# Minibinder variants against a Xanthomonadaceae AbiEii/AbiGii family protein

The target was a nucleotidyl transferase AbiEii/AbiGii toxin family protein from Xanthomonadaceae.

Target sequence: MLALTPEQHALLKLPDPFGFLPKLAAEIRRDLPREVSHLNDQQLLAEVQRSYDHAAFELKLTRLPTLVKWVKFDVVSGGKLRQEPAVDLAIRNAPNPNLAAEDMLASAIAQSYWED

Starting binder sequence: SSKEKREEIYKTASIKFDKFAKKLEEKGFLPFTDEEKEAILKAVVDRVANTHNNASPELIETVLIGFIGGAEKIKKAIDKYLNQ

Predicted structure:
Amino acid sequence: MLALTPEQHALLKLPDPFGFLPKLAAEIRRDLPREVSHLNDQQLLAEVQRSYDHAAFELKLTRLPTLVKWVKFDVVSGGKLRQEPAVDLAIRNAPNPNLAAEDMLASAIAQSYWED
Amino acid sequence: SSKEKREEIYKTASIKFDKFAKKLEEKGFLPFTDEEKEAILKAVVDRVANTHNNASPELIETVLIGFIGGAEKIKKAIDKYLNQ
């Protein structure tokens, strides 16, 4: 059997999504209840799943702290972060997707403060 | 060339910096010093040139906003805001 690609090796270090994503959804409910109050628990888990799948498998994010931060912000934004074409394109075209995603997150967080 | 590209990024970021710096002064932050501005602009140029392919003015602005928000005085305010 041939050696795993670097991407495959990085993906194997991520926790099992079946157990991880419900824990992440519970963390969001505990820490950000007002921001997700419009979602019941099944809807929240679905949004967490959708956000995670996009980030991990389409954007190729591989660092758990980056993925967690992304999913939290994306879910509380109602999916707007992952749906923004400029954000999507910037990450897909980046030589380091994790670092590009951190740049996009930093901007989105600052903008949410300034637009308030 | 790389030097010319960095100069273009710097010019774009510098103009946009003044826009966002004015917004922050309106929120009650002290103005950035010239040294702080130059440090932020240098960091933005390096990040964009090294990390993002074919940076548009919009991408430069996005990266700049993130670096301004990461400045110590602004980061403290953002962290406080996010914990409310």

All structures and binding changes here were predicted by a computational model, not measured.

## 1. Position 52

The first design put tyrosine in place of His52, in a binder loop, and computed binding went up sharply. Histidine had rested against the target's Ala100 and hydrogen-bonded to its Asp103. Tyrosine did both and also reached the target's Ala94, so the larger ring probably covered more nonpolar surface while still offering a donor to the acid.

Elsewhere, the binder's Phe29 met the target's Trp114, and its Lys27 went from leaning on that residue to hydrogen-bonding with its backbone. Binder Ile78 lost touch with target Ala110 and Tyr113. This design became the current lead.

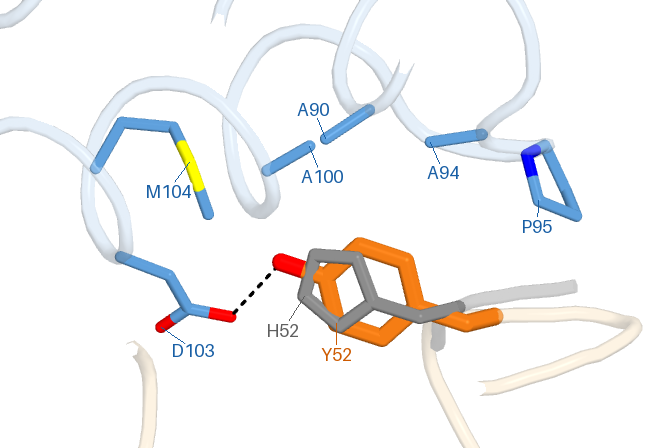
Tyrosine (orange) in place of His52 (gray), with target residues in blue, including Ala94, Ala100 and Asp103. These views use one predicted model apiece and draw its polar contacts as dashes; the text counts only contacts that most of the models share.

## 2. Position 72

Glutamine in place of Glu72, on the binder's third helix, was predicted to strengthen binding. Glutamate had made no lasting contact with the target, whereas glutamine lay against the target's Trp114 and hydrogen-bonded to it. A neutral amide sheds water more easily than a carboxylate, which may have let it settle beside the aromatic ring. The swap joined Tyr52 in the current lead.

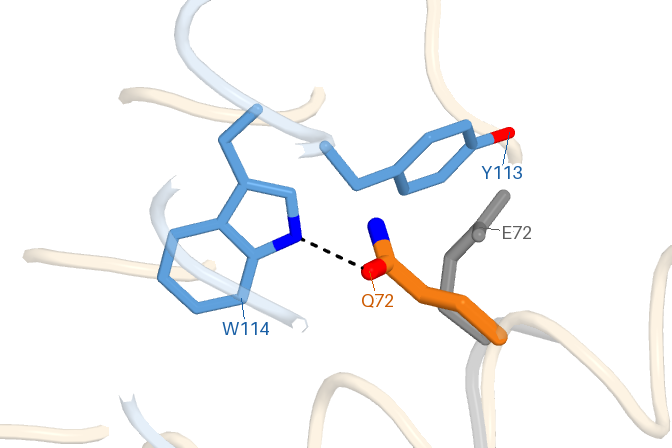
Glutamine in place of Glu72, with the target's Tyr113 and Trp114.

## 3. Positions 65 and 72

With phenylalanine in place of Ile65 and lysine in place of Gln72, both on its third helix, this design was expected to be a much weaker binder than the current lead. Ile65 had fitted against the target's Ser107, Gln111 and Trp114, and Gln72 had bonded to that tryptophan. The variant could not be placed reliably on the target. Crowding by the ring or the new charge may have been responsible, but the effects could not be separated.

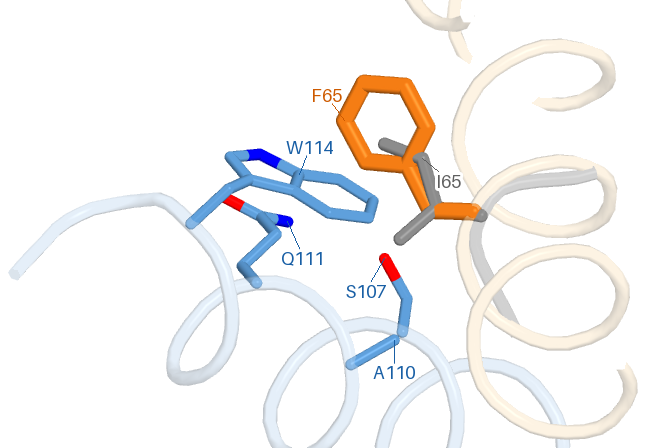
Phenylalanine in place of Ile65, with the target's Ser107, Ala110, Gln111 and Trp114.

## 4. Positions 53 and 76

Valine in place of Asn53 and arginine in place of Lys76 left computed binding about the same. In the binder's loop, valine touched the target's Pro95 just as asparagine had. On the third helix, arginine kept lysine's hydrogen bond to the target's Tyr113 and also lay against that residue. The existing contacts apparently tolerated the new side chains, and neither swap was carried forward.

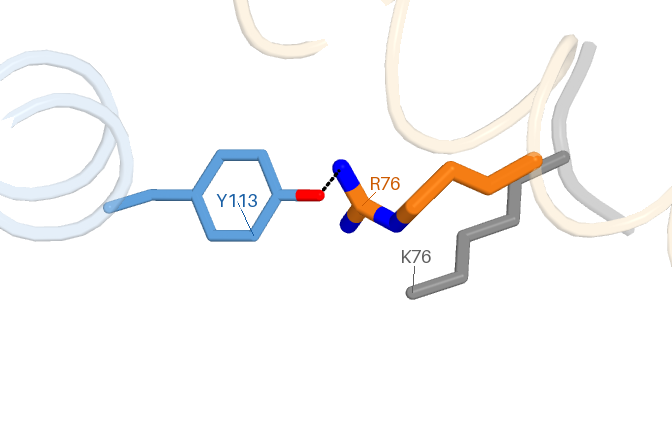
Arginine in place of Lys76, with the target's Tyr113.

## 5. Position 76

Glutamate in place of Lys76 was expected neither to help nor to hurt. The hydrogen bond to the target's Tyr113 survived, plausibly because a tyrosine hydroxyl can both donate and accept. The binder's Phe20 and Gln72 no longer nestled against the target's Trp114, at no evident net cost. Since lysine, arginine and glutamate fared alike, charge seemed to matter little here. The current lead kept Lys76.

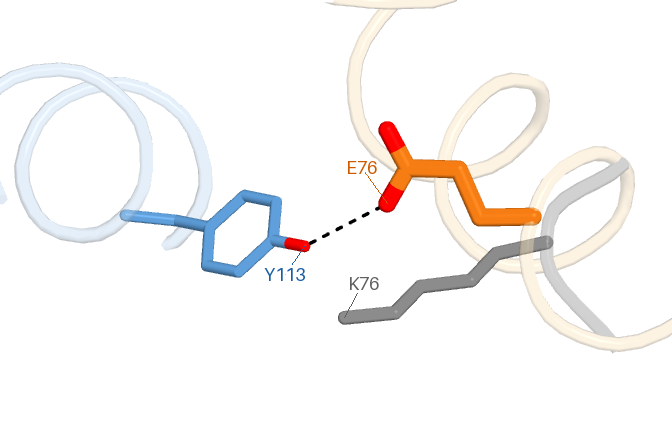
Glutamate in place of Lys76, with the target's Tyr113.

## 6. Position 2

Leucine went in place of Ser2, at the start of the binder's first helix, and predicted binding was essentially unchanged. Neither side chain engaged the target consistently. Added hydrophobic surface generally pays only when there is something to bury it against, and the target offered nothing nearby. The swap was not kept.

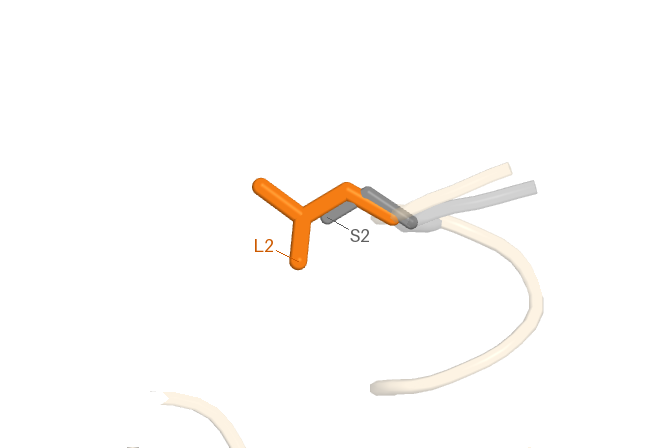
Leucine in place of Ser2, with no target residue close enough to be drawn.

## 7. Position 47

Glycine in place of Arg47, on the binder's second helix, was predicted to weaken binding greatly. Arginine had lain against the target's Asp103 and formed a salt bridge with it, and with glycine the model found no dependable arrangement of the complex. Loss of the charge pair was the likeliest cause, although glycine may also have loosened the helix. Arg47 stayed.

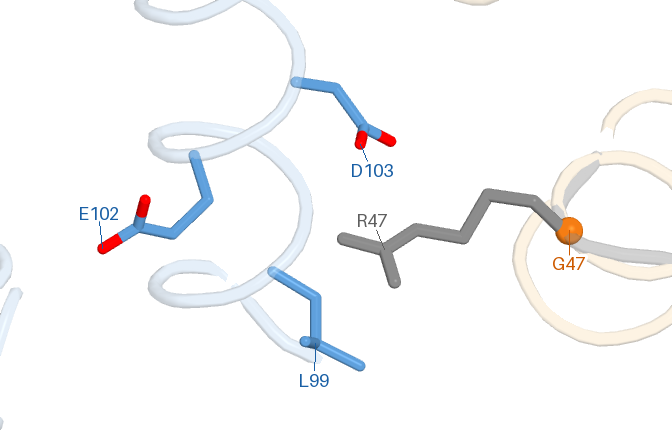
Glycine in place of Arg47, laid onto the earlier design's pose, with the target's Leu99, Glu102 and Asp103.

## 8. Position 72

With leucine in place of Gln72, computed binding went down. Leucine touched both Tyr113 and Trp114 of the target but could not reproduce glutamine's hydrogen bond to Trp114. Binder Phe20 also lost contact with that tryptophan, while binder Thr51 met the target's Leu99. The extra nonpolar contact apparently did not make up for the losses, which suggested that the amide's hydrogen bond mattered. The current lead retained glutamine.

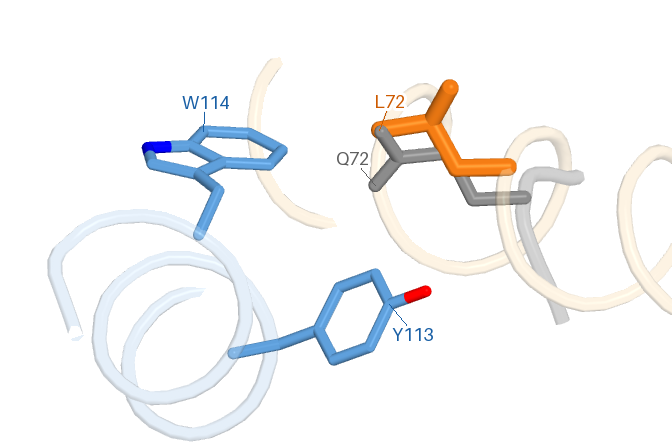
Leucine in place of Gln72, with the target's Tyr113 and Trp114.

## 9. Positions 29 and 72

Tryptophan in place of Phe29, together with phenylalanine in place of Gln72, was expected to hurt badly. From the loop after the binder's first helix, Trp29 still reached the target's Tyr113 and Trp114. Phe72, however, held none of glutamine's contacts, and binder Ile65 parted from target Gln111. Losing the amide probably contributed, as in design 8, though a cost from the bulkier ring at position 29 could not be excluded. Both swaps were dropped.

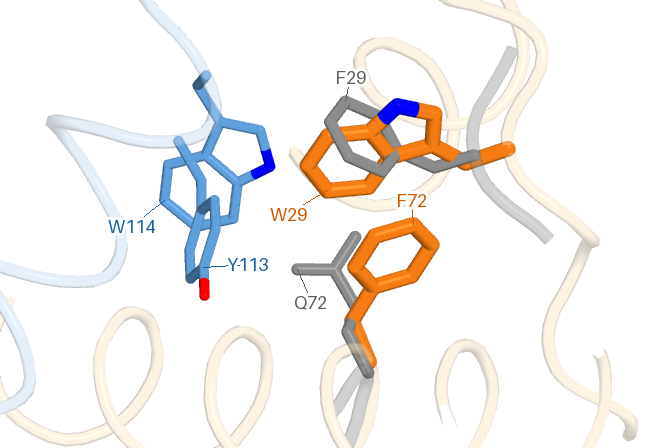
Tryptophan in place of Phe29 and phenylalanine in place of Gln72, with the target's Tyr113 and Trp114.

## 10. Positions 65 and 69

This design had leucine in place of both Ile65 and Gly69, and computed binding went down steeply. The two positions lay a turn apart on the binder's third helix. Ile65 had sat among the target's Ser107, Gln111 and Trp114, while Gly69 only grazed its Ala110 and Trp114. No trustworthy complex emerged for the variant. Glycine may have left room for the helices to approach, but neither swap was tested alone, and neither was kept.

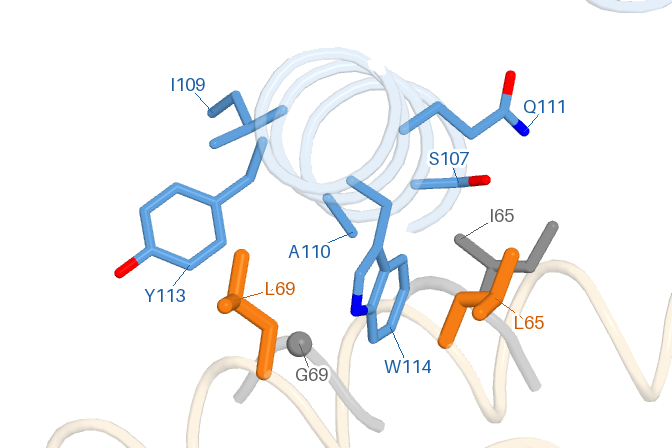
Leucines in place of Ile65 and Gly69, with target residues including Ser107, Ala110, Gln111 and Trp114.

## 11. Positions 29 and 72

Leucine in place of Phe29 and isoleucine in place of Gln72 gave a design expected to be a far weaker binder. Leu29 failed to hold phenylalanine's contacts with the target's Tyr113 and Trp114. Ile72 still touched that tryptophan but without a hydrogen bond. Together the swaps seemed to loosen the grip on the target's aromatic pair, and a new contact between binder Thr51 and target Leu99 did not compensate. The current lead stood.

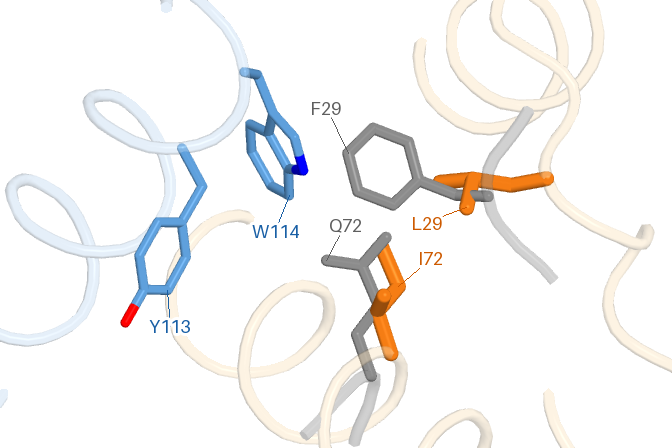
Isoleucine in place of Gln72 and leucine in place of Phe29, with the target's Tyr113 and Trp114.

## 12. Position 66

Valine in place of Gly66, on the binder's third helix, was predicted to weaken binding severely. Glycine had just brushed the target's Ala106 and Ser107, whereas valine pressed against both and against Asp103. Meanwhile, the binder's Arg47 and Val63 lost their close fit to target Asp103, as did its Gln72 to target Trp114. The branched side chain probably acted as a wedge, making its own contacts at its neighbors' expense. It was discarded.

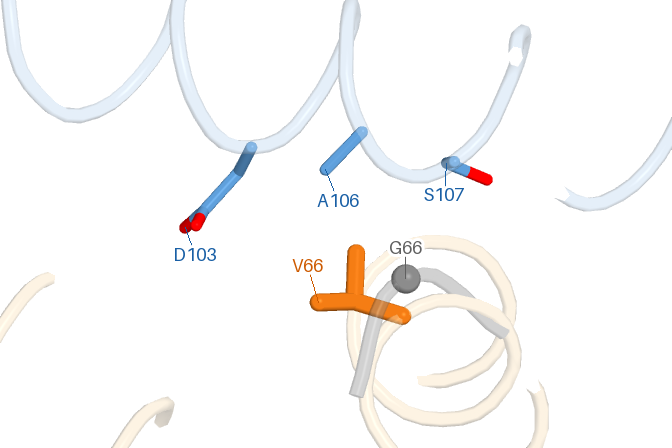
Valine in place of Gly66, with the target's Asp103, Ala106 and Ser107.

## 13. Positions 47 and 72

When glutamate went in place of Arg47 and phenylalanine in place of Gln72, computed binding fell far below that of the current lead. The binder's position on the target became uncertain, so no new contacts could be read. Glutamate would have faced the target's Asp103 with a like charge, and phenylalanine could not supply the hydrogen bond to its Trp114. Either could have contributed, and both were left behind.

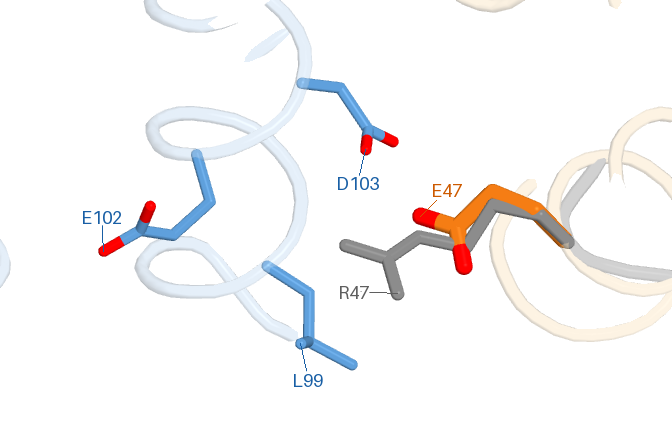
Glutamate in place of Arg47, laid onto the earlier design's pose, with the target's Leu99, Glu102 and Asp103.

## 14. Position 66

Serine in place of Gly66 was expected to hurt a great deal. It sat more firmly against the target's Ala106 and Ser107 than glycine had, but binder Val63 lost contact with target Asp103. A small polar side chain thus shared the fate of nonpolar valine, which pointed to a lack of space between the helices. Gly66 remained in the current lead.

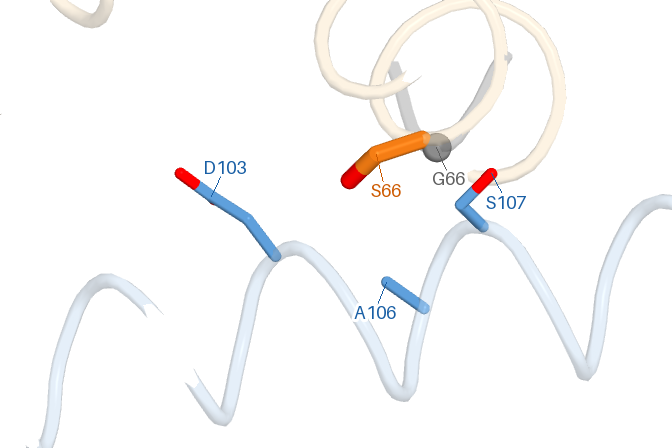
Serine in place of Gly66, with the target's Asp103, Ala106 and Ser107.

## 15. Position 29

Carrying valine in place of Phe29, this design was expected to be a weaker binder. The phenyl ring had extended from the binder's loop to the target's Tyr113 and Trp114, while valine made no stable contact. Of the residues tried here, only phenylalanine and tryptophan reached that pair, so the smaller aliphatic side chains were probably too short. Phe29 was retained.

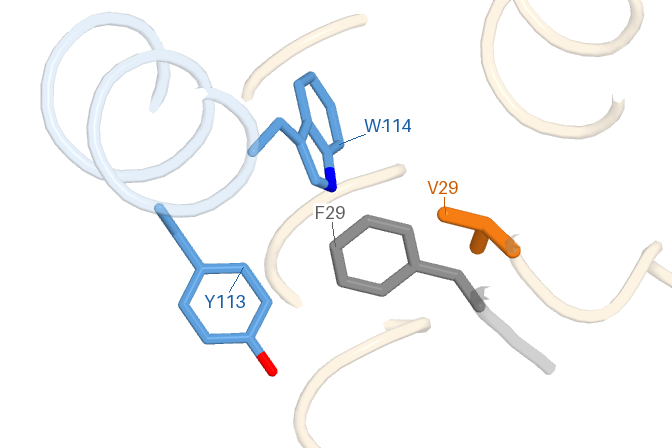
Valine in place of Phe29, with the target's Tyr113 and Trp114.

## 16. Positions 51 and 70

Aspartate in place of Thr51 and lysine in place of Gly70 were together predicted to strengthen binding. On the binder's second helix, threonine had only skimmed the target's Pro95, Leu99 and Asp103, whereas aspartate settled against Leu99. On the third helix, Lys70 came lightly against the target's Ala106, where glycine had made no regular contact. Binder Asn53 also regained a hydrogen bond to the backbone of target Asn93, seen in the starting design.

Aspartate may have steadied the adjoining loop, and lysine favors a helix more than glycine does, but neither could be credited alone. Both entered the current lead.

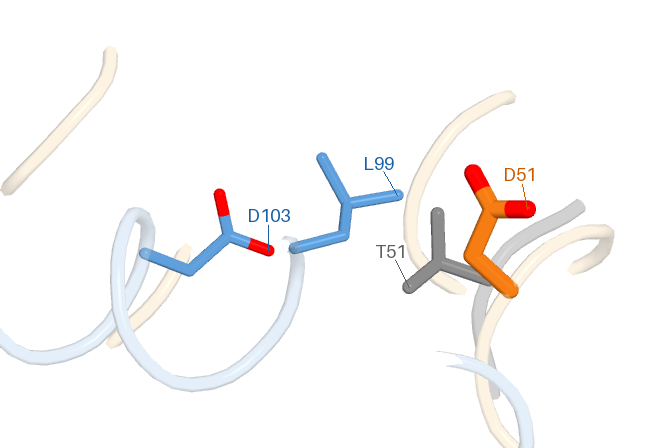
Aspartate in place of Thr51, with the target's Leu99 and Asp103.

## 17. Position 51

Lysine in place of Asp51 sent computed binding sharply down. Aspartate had rested on the target's Leu99, but the lysine variant had no reliable placement, so contacts could not explain the size of the drop. One possibility was that a long, positive side chain disturbed the binder's Arg47, a helical turn away. Asp51 was kept.

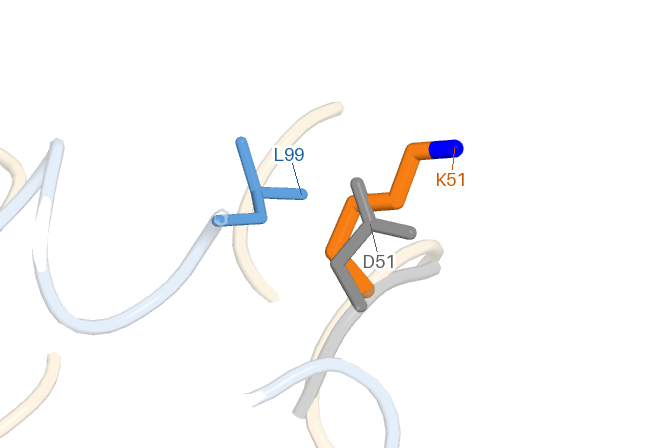
Lysine in place of Asp51, with the target's Leu99.

## The final design and what the predictions favored

Design 16 was the best overall and was expected to be a much stronger binder than the start. It carried aspartate in place of Thr51, tyrosine in place of His52, lysine in place of Gly70 and glutamine in place of Glu72.

Final binder sequence: SSKEKREEIYKTASIKFDKFAKKLEEKGFLPFTDEEKEAILKAVVDRVANDYNNASPELIETVLIGFIGKAQKIKKAIDKYLNQ

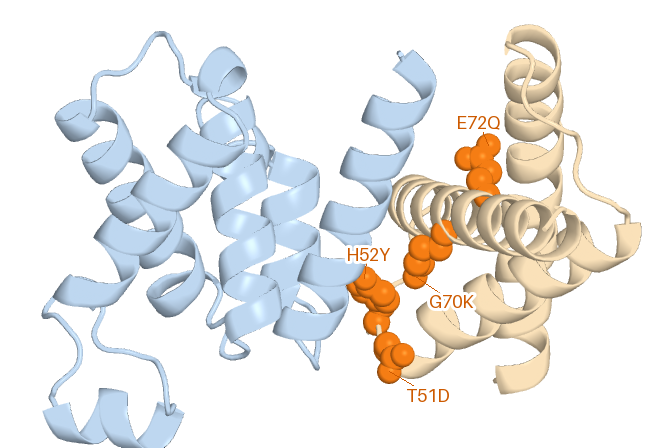
The final complex, with the target in pale blue, the binder in pale orange and the side chains that differ from the start as orange spheres.

Around the target's Asp103, the predictions favored arginine at binder position 47 for a salt bridge, and tyrosine at 52 for a hydrogen bond and contact with nearby alanines. Aspartate at 51 and lysine at 70 were favored as a pair. Around the target's Tyr113 and Trp114, they favored phenylalanine at binder position 29 and a neutral, hydrogen-bonding glutamine at 72, with the binder's nonpolar Phe20, Leu24, Ile65 and Ile68 also surrounding the tryptophan.

Between these patches, the predictions favored glycine at binder position 66 and, less certainly, keeping Ile65 and Gly69. Positions 2, 53 and 76 tolerated the swaps tried. The changes to avoid, on these predictions, were removing or reversing the charge at 47, putting lysine at 51, shortening the side chain at 29, trading the amide at 72 for a hydrophobic group, and adding even a small side chain at 66.